Side-chain edits to a minibinder for a Hyphomicrobiales plasmid stabilization system protein

Target sequence: MAVIFAPAAAQDVEEISDYIHAENPAAGRRFIAALRERCSRIADVPHGGVPRPTLWPGLRSFAFHRYVIFYTTDGDEVRVERVLHGARDTQWLLNSTPPCLVGLEHS

Starting binder sequence: SPEKEYEELKKRMKKKQSAVEILNLLFDIYEFWEDNEEYSKNSLSLVKKMKEIVEKQYKQGELTENAYQYLMNFANGYEEEIEEAQ

Predicted structure:
């Protein structure tokens, strides 16, 4: 199954990789390799992620290190929509009622 | 030292923690394991204990369903990675 990155997800990965690389270039390379491996596993079992229908119909998520991979699938390909920090960028998943109950907008 | 880091992680687990604090502790346990792969058995024990903490807080009404699922997704993923590496 093919894996493609939406423009926003590609930007997310570049920013994360640059941040890690600035601290430790070897860690930056390991992050990219690990991300590539995880996306391959998502493509093998595309319905294995957590459904997030209240954010977007068909959206799923998968925890990855300290990040969350948000993706969609149509059965033939996986489209990675975002790669967000698990605490900083997605904290609302920890602290509140599901978005559909409080009217939170999509992010 | 790894032994000192491990003891500090254990101390952090003894306090009652918010969902965010639990998540950050899970992240720190994973990084400890990445940096000290010979501590896989210790790291696995910490992750399993964190799962017990999350389950207990959920049963006591201290975590929403979303927070519970979010925390368990990270904890389960870490447990699998550490188990596969052994």
């Amino acid at each position: 199954m093919a894996v493609i990155f939406a423009p926003a997800a590609a930007q997310d990965v570049e920013e994360i990789s640059d941040y890690i690389h600035a601290e430790n270039p070897a860690a930056g390379r390991r992050f990219i390799a690990a991300l590539r491996e995880r996306c391959s596993r998502i493509a093998d079992v595309p319905h294995g992620g957590v459904p997030r229908p209240t954010l977007w119909p068909g959206l799923r998520s998968f925890a990855f290190h300290r990040y969350v991979i948000f993706y969609t699938t149509d059965g033939d390909e996986v489209r990675v929509e975002r790669v967000l920090h698990g605490a900083r960028d997605t904290q609302w998943l920890l602290n509140s009622t599901p978005p559909c109950l409080v009217g939170l907008e999509h992010s | 030292s790894p032994e000192k880091e491990y003891e500090e992680l254990k101390k952090r687990m003894k306090k009652k923690q918010s969902a965010v604090e639990i998540l950050n502790l899970l992240f720190d346990i994973y990084e400890f394991w990445e940096d000290n792969e010979e501590y896989s058995k210790n790291s696995l024990s910490l992750v399993k204990k964190m799962k017990e903490i999350v389950e207990k807080q959920y049963k006591q009404g201290e975590l929403t369903e979303n927070a519970y699922q979010y925390l368990m997704n990270f904890a389960n993923g870490y447990e699998e990675e550490i188990e596969e590496a052994q």

The target is a plasmid stabilization system protein from Hyphomicrobiales, and the binder has 86 residues. The site includes the target's H65–R66 loop, the neighboring strand residues A63, Y67 and V68, the G86–A87 loop, and a helical stretch bearing T90, L93 and L94. The binder meets it with helices 2 and 4. All structures are predicted, and every binding outcome is computed from their interfaces rather than measured. Each design is made from, and compared with, the best design so far, initially the starting sequence.

Design 1 carries F27N in binder helix 2, where the phenylalanine rests against the target's R66 and G86. The edit is predicted to weaken binding greatly, and no reliable complex emerges. A small polar amide probably cannot replace the broad ring that covers the arginine side chain and the exposed glycine backbone.

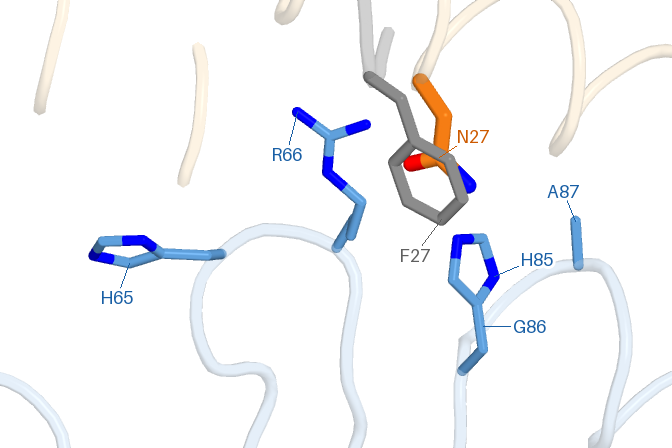
F27N near target H65, R66, G86 and A87, with the old side chain gray, the new one orange and target residues blue. Dashes in these pictures mark polar contacts in a single prediction; the discussion ignores those that don't recur across predictions.

Design 2 makes S18N at a binder loop position with no consistent target contact. Predicted binding is essentially unchanged, and the edit is not kept. N18 reaches the target's L94, and the binder's A19, V20 and A67 pick up target L93. However, binder A67 and Y70 lose their packing on L94, and Y70 loses its hydrogen bond to target T90, so gains and losses may cancel.

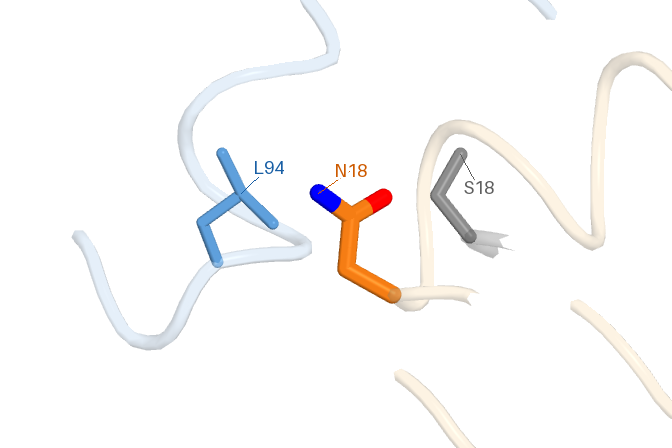
S18N beside target L94.

Design 3 combines Y30K and E81L. Binder Y30, in helix 2, packs against and hydrogen-bonds to the target's H65, while E81, in helix 4, forms a salt bridge with target R38. The pair comes out far behind in the prediction, with no dependable binding geometry. Losing the ring against the histidine or the charge opposite the arginine could each be responsible.

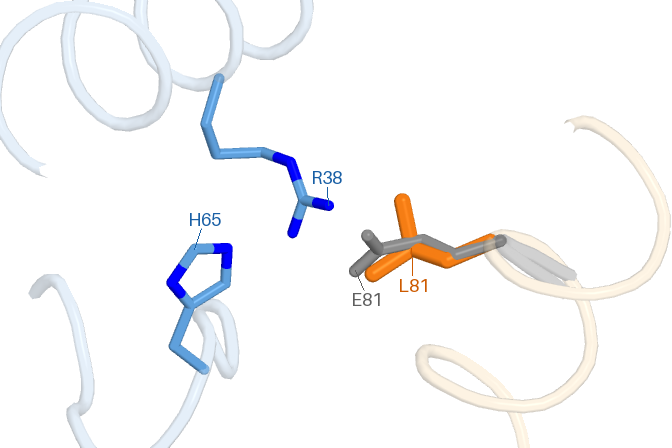
E81L near target R38 and H65, with the variant overlaid on the earlier design's pose.

Design 4 pairs E31D with Y70H. Binder E31 forms a salt bridge with target R66. Y70, in helix 4, lies against the target's V68, G86, L93 and L94 and hydrogen-bonds to T90 and the G86 backbone. This design underperforms in silico, and its placement is uncertain. Histidine is shorter and more polar than tyrosine and may fill that pocket poorly, although this design cannot separate its effect from that of the shortened acid.

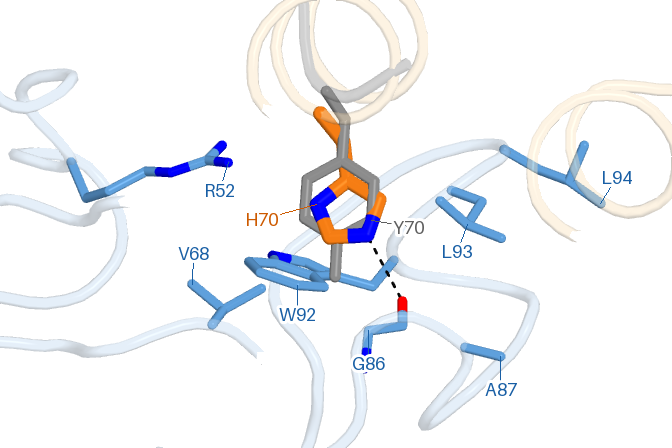
Y70H among target V68, G86, L93 and L94.

Design 5 introduces A67M and Y78L, both in binder helix 4. A67 touches target L94, and Y78 packs on target H65 while hydrogen-bonding to its backbone. Together the edits are predicted to impair binding severely, leaving no credible docked structure. Methionine may crowd a space suited to alanine, and leucine cannot make the tyrosine's hydrogen bond, but their separate costs are unknown.

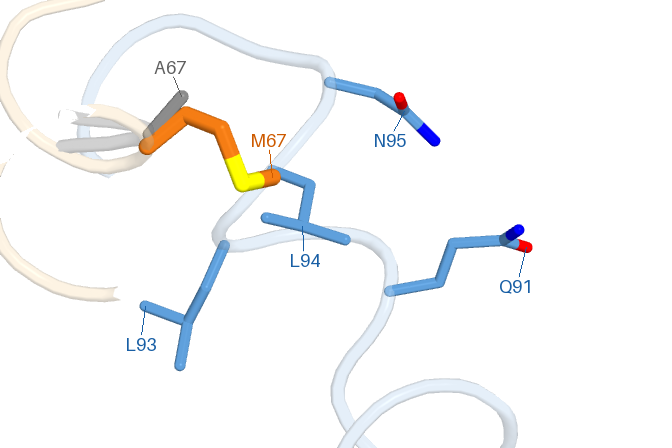
A67M near target L93, L94 and N95, with the variant overlaid on the earlier design's pose.

Design 6 makes Q69S in binder helix 4, where the glutamine has no persistent contact with the target. It comes out about level in the prediction and is not carried forward. The serine grazes the target's V50 and R52, and a salt bridge appears between binder E84 and target R41. These additions apparently count for little here.

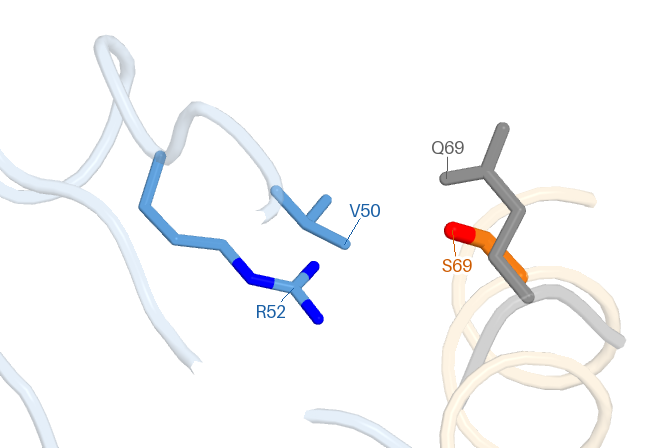
Q69S beside target V50 and R52.

Design 7 carries A67D, replacing the binder methyl group that sits against target L94. In silico it underperforms by a wide margin, and the binder finds no well-defined position. A carboxylate pressed against leucine would give up water without gaining a partner. Together with the design containing A67M, this suggests that the position suits a small nonpolar residue.

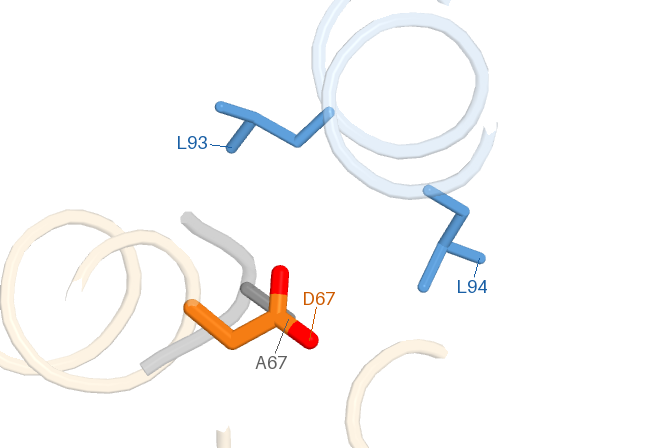
A67D beside target L93 and L94.

Design 8 makes Y78N, at the binder tyrosine that lies against target H65 and bonds to its backbone. The prediction puts it far behind, without a trustworthy complex. Asparagine can form hydrogen bonds but is probably too short to make this one. Like the leucine tried earlier, it also lacks an aromatic face for the histidine.

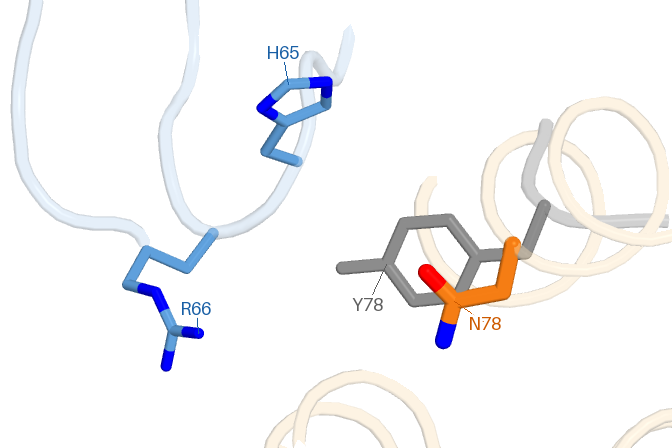
Y78N near target H65 and R66.

Design 9 combines E31L and E34Y in binder helix 2. E31 pairs with the charge of target R66, whereas E34 only brushes target H65. Binding is predicted to weaken sharply, and the docking is unresolved. Leucine cannot form the salt bridge, which is a plausible cause, but the bulky tyrosine and the removal of a second negative charge could also contribute.

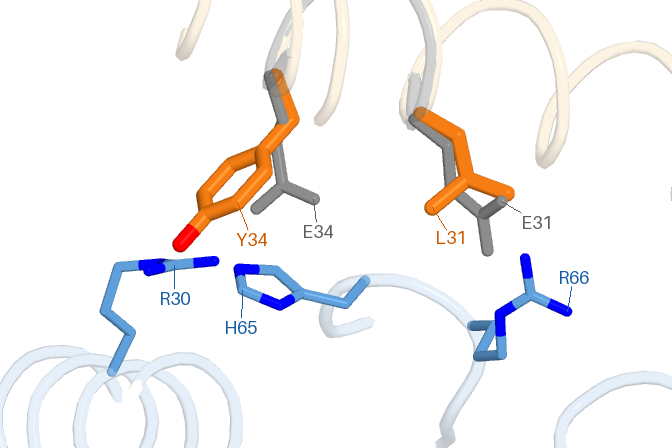
E34Y and E31L near target R30, H65 and R66, with the variant overlaid on the earlier design's pose.

Design 10 carries L23I in binder helix 2, where the leucine packs against the target's A87 and L94. The edit is predicted to impair binding greatly and yields no convincing arrangement of the chains. Isoleucine has the same size and similar hydrophobicity but branches closer to the backbone, so the fit here seems to depend on shape.

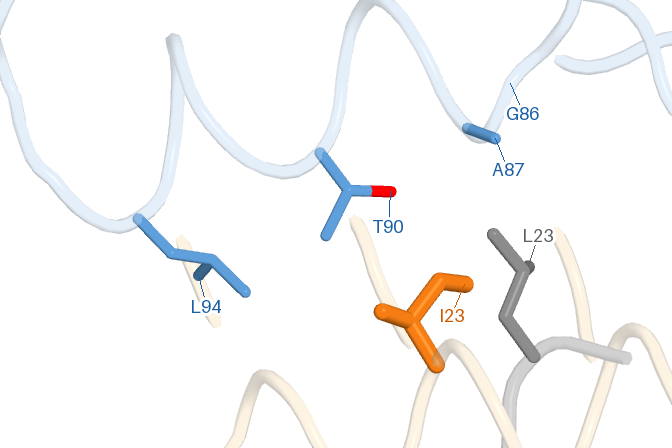
L23I among target G86, A87, T90 and L94.

Design 11 makes L23K, replacing the same binder leucine next to target A87 and L94. It comes out far behind in the prediction, with no settled pose. Lysine lacks leucine's branched tip and brings a charge to a nonpolar patch, and both probably work against it.

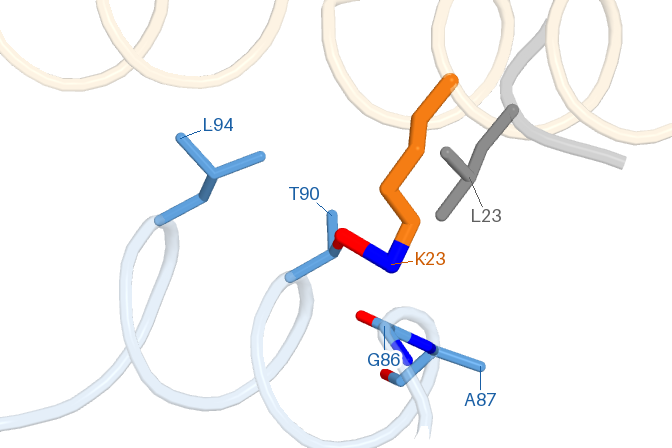
L23K among target G86, A87, T90 and L94.

Design 12 pairs F27Q with E34D. Binder F27 covers the target's R66 and G86, and E34 makes marginal contact with target H65. The design underperforms in silico, and its binding mode is unclear. Another amide in place of the ring echoes design 1 and makes F27Q the likelier cause, though E34D is not tested alone.

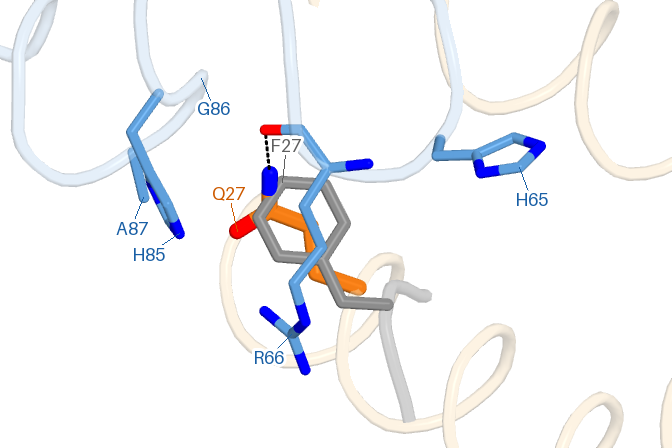
F27Q near target H65, R66, G86 and A87.

Design 13 introduces Y70E and E81K. Binder Y70 occupies the pocket formed by target V68, G86, T90, L93 and L94, and E81 pairs with target R38. The combination is predicted to weaken binding drastically, and the complex cannot be modelled reliably. One edit puts an acid among hydrophobic side chains and the other sets a positive charge opposite arginine, so either might account for the loss.

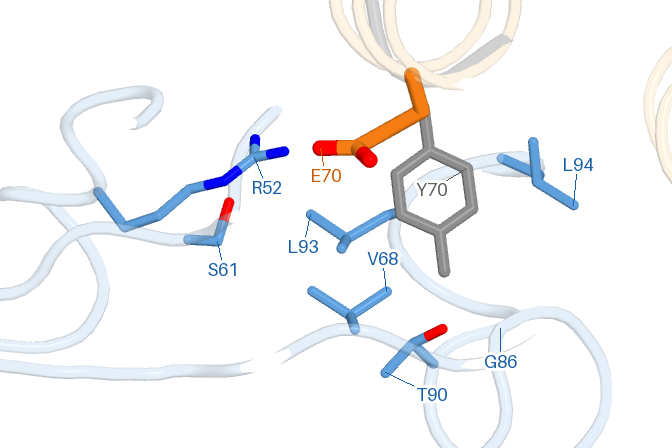
Y70E near target V68, G86, T90, L93 and L94, with the variant overlaid on the earlier design's pose.

Design 14 combines E31D and G77A. Binder E31 makes the salt bridge to target R66, and G77, in helix 4, has no regular target contact. The pair is predicted to improve binding, so this becomes the best design so far and both edits are carried forward. D31 preserves the salt bridge, A77 lightly touches the target's R38 and A63, and binder E84 pairs with target R41. Alanine favors a helix more than glycine does and may steady helix 4, but neither edit is isolated. That aspartate is tolerated here points to Y70H as the likelier problem in design 4.

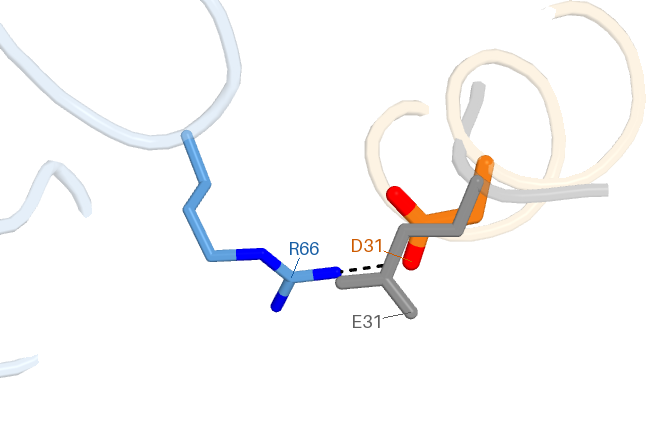
E31D beside target R66.

Design 15 carries F27A and L71I. In the best design so far, binder F27 contacts the target's R66, G86 and A87, while L71, in helix 4, rests on target L94. The design comes out behind in the prediction. A27 keeps only R66, I71 has no stable target contact, binder V20 loses L94, and binder Y70 and F74 lose target V68. Binder D28 gains a salt bridge to R66 and binder T64 a hydrogen bond to the L94 backbone, but these apparently do not repay the packing lost with the two edits.

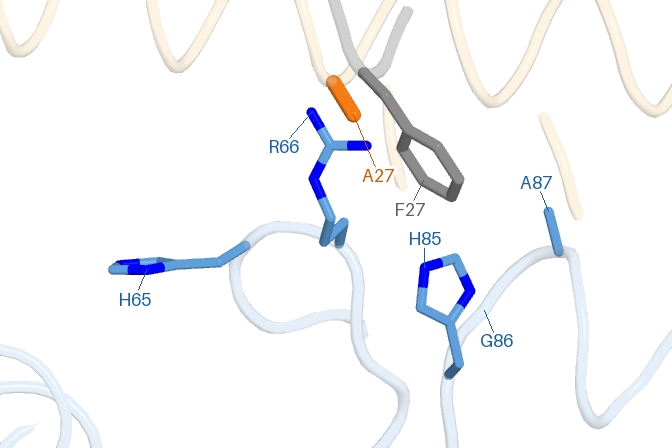
F27A near target H65, R66, G86 and A87.

Design 16 makes L23K, now alongside D31 and A77, at the binder leucine that still contacts target A87 and L94. Again it is predicted to impair binding severely, and no clear pose is found. The mismatch between a charged side chain and this nonpolar patch appears to persist in the new background.

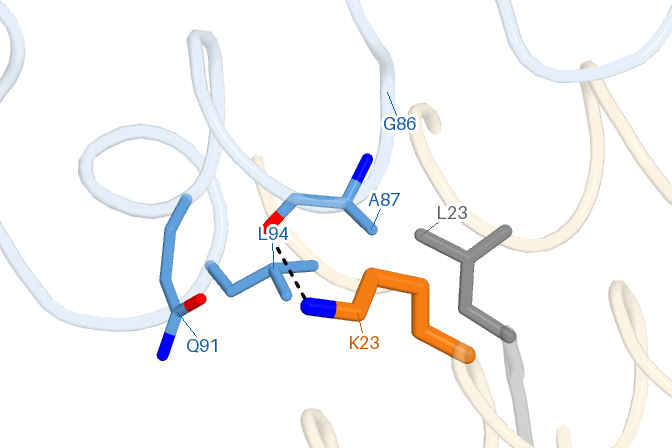
L23K near target G86, A87, Q91 and L94.

Design 17 carries N73M in binder helix 4, where the asparagine touches target V50. It outperforms the best design so far in silico and takes its place. Methionine retains V50 and extends across the target's strand residues S61, F62, A63 and V68. A long, flexible, nonpolar side chain probably buries this largely hydrophobic surface better than a short amide does, enough to outweigh a lost salt bridge between binder E80 and target R41.

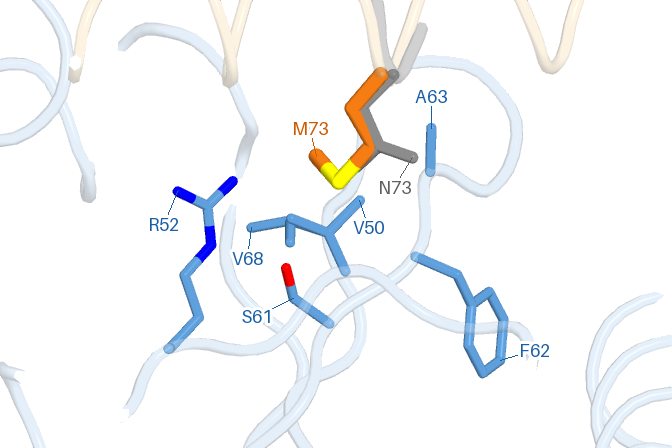
N73M among target V50, S61, F62, A63 and V68.

Design 18 makes Q69S, at a binder glutamine that now just grazes target R52. The edit is predicted to strengthen binding and is kept. S69 hydrogen-bonds to R52, and binder Y70 adds packing against target T90. The same edit made no clear difference in design 6, where the serine did not form this bond. The intervening edits, perhaps M73 a helical turn away, may position the hydroxyl better.

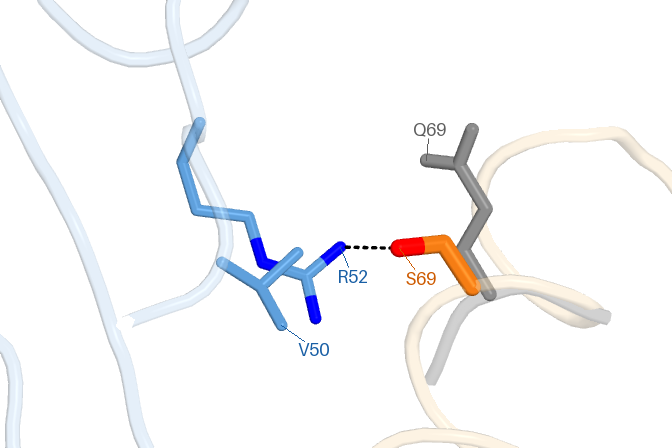
Q69S beside target V50 and R52.

Design 18 is the best overall. It carries E31D, Q69S, N73M and G77A, has a confidently modelled interface, and comes out far ahead of the starting binder in the prediction.

Final binder sequence: SPEKEYEELKKRMKKKQSAVEILNLLFDIYDFWEDNEEYSKNSLSLVKKMKEIVEKQYKQGELTENAYSYLMMFANAYEEEIEEAQ

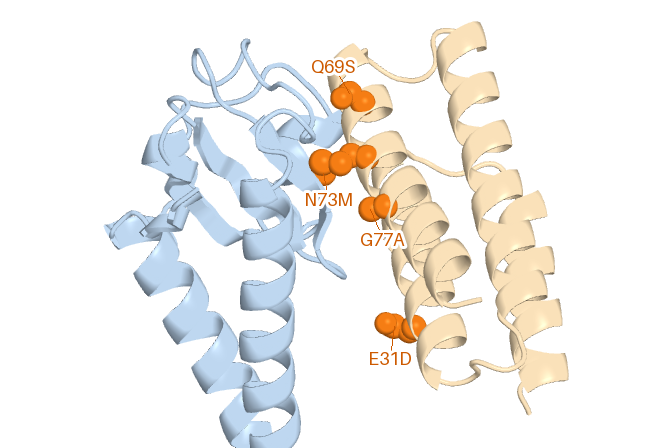
The whole final complex, with the target pale blue, the binder pale orange and side chains that differ from the start shown as orange spheres.

For this target, the predictions favor a close-fitting hydrophobic and aromatic center with well-placed polar partners around it. The target's A87, L93 and L94 are met by nonpolar binder residues at 19, 20, 23, 67 and 71, with leucine preferred at 23 and alanine at 67. Binder Y70 combines packing in the adjacent pocket with hydrogen bonds to target G86 and T90, although it is only edited in combination. A long nonpolar side chain such as methionine at binder position 73 covers the target's V50 and nearby strand surface, beside the unedited binder F74.

Around the target's H65 and R66, the predictions favor binder phenylalanine at 27 and tyrosine at 78, with more tentative support for tyrosine at 30 and an acid at 31. Aspartate at 31 is favored together with alanine at 77, and serine at 69 helps in the background where it bonds to target R52. The predictions disfavor charge against the target's leucine-rich patch, isoleucine in place of binder L23, and smaller or polar substitutes for the interface aromatics. New salt bridges at the rim do not reliably improve predicted binding, particularly when central packing is lost.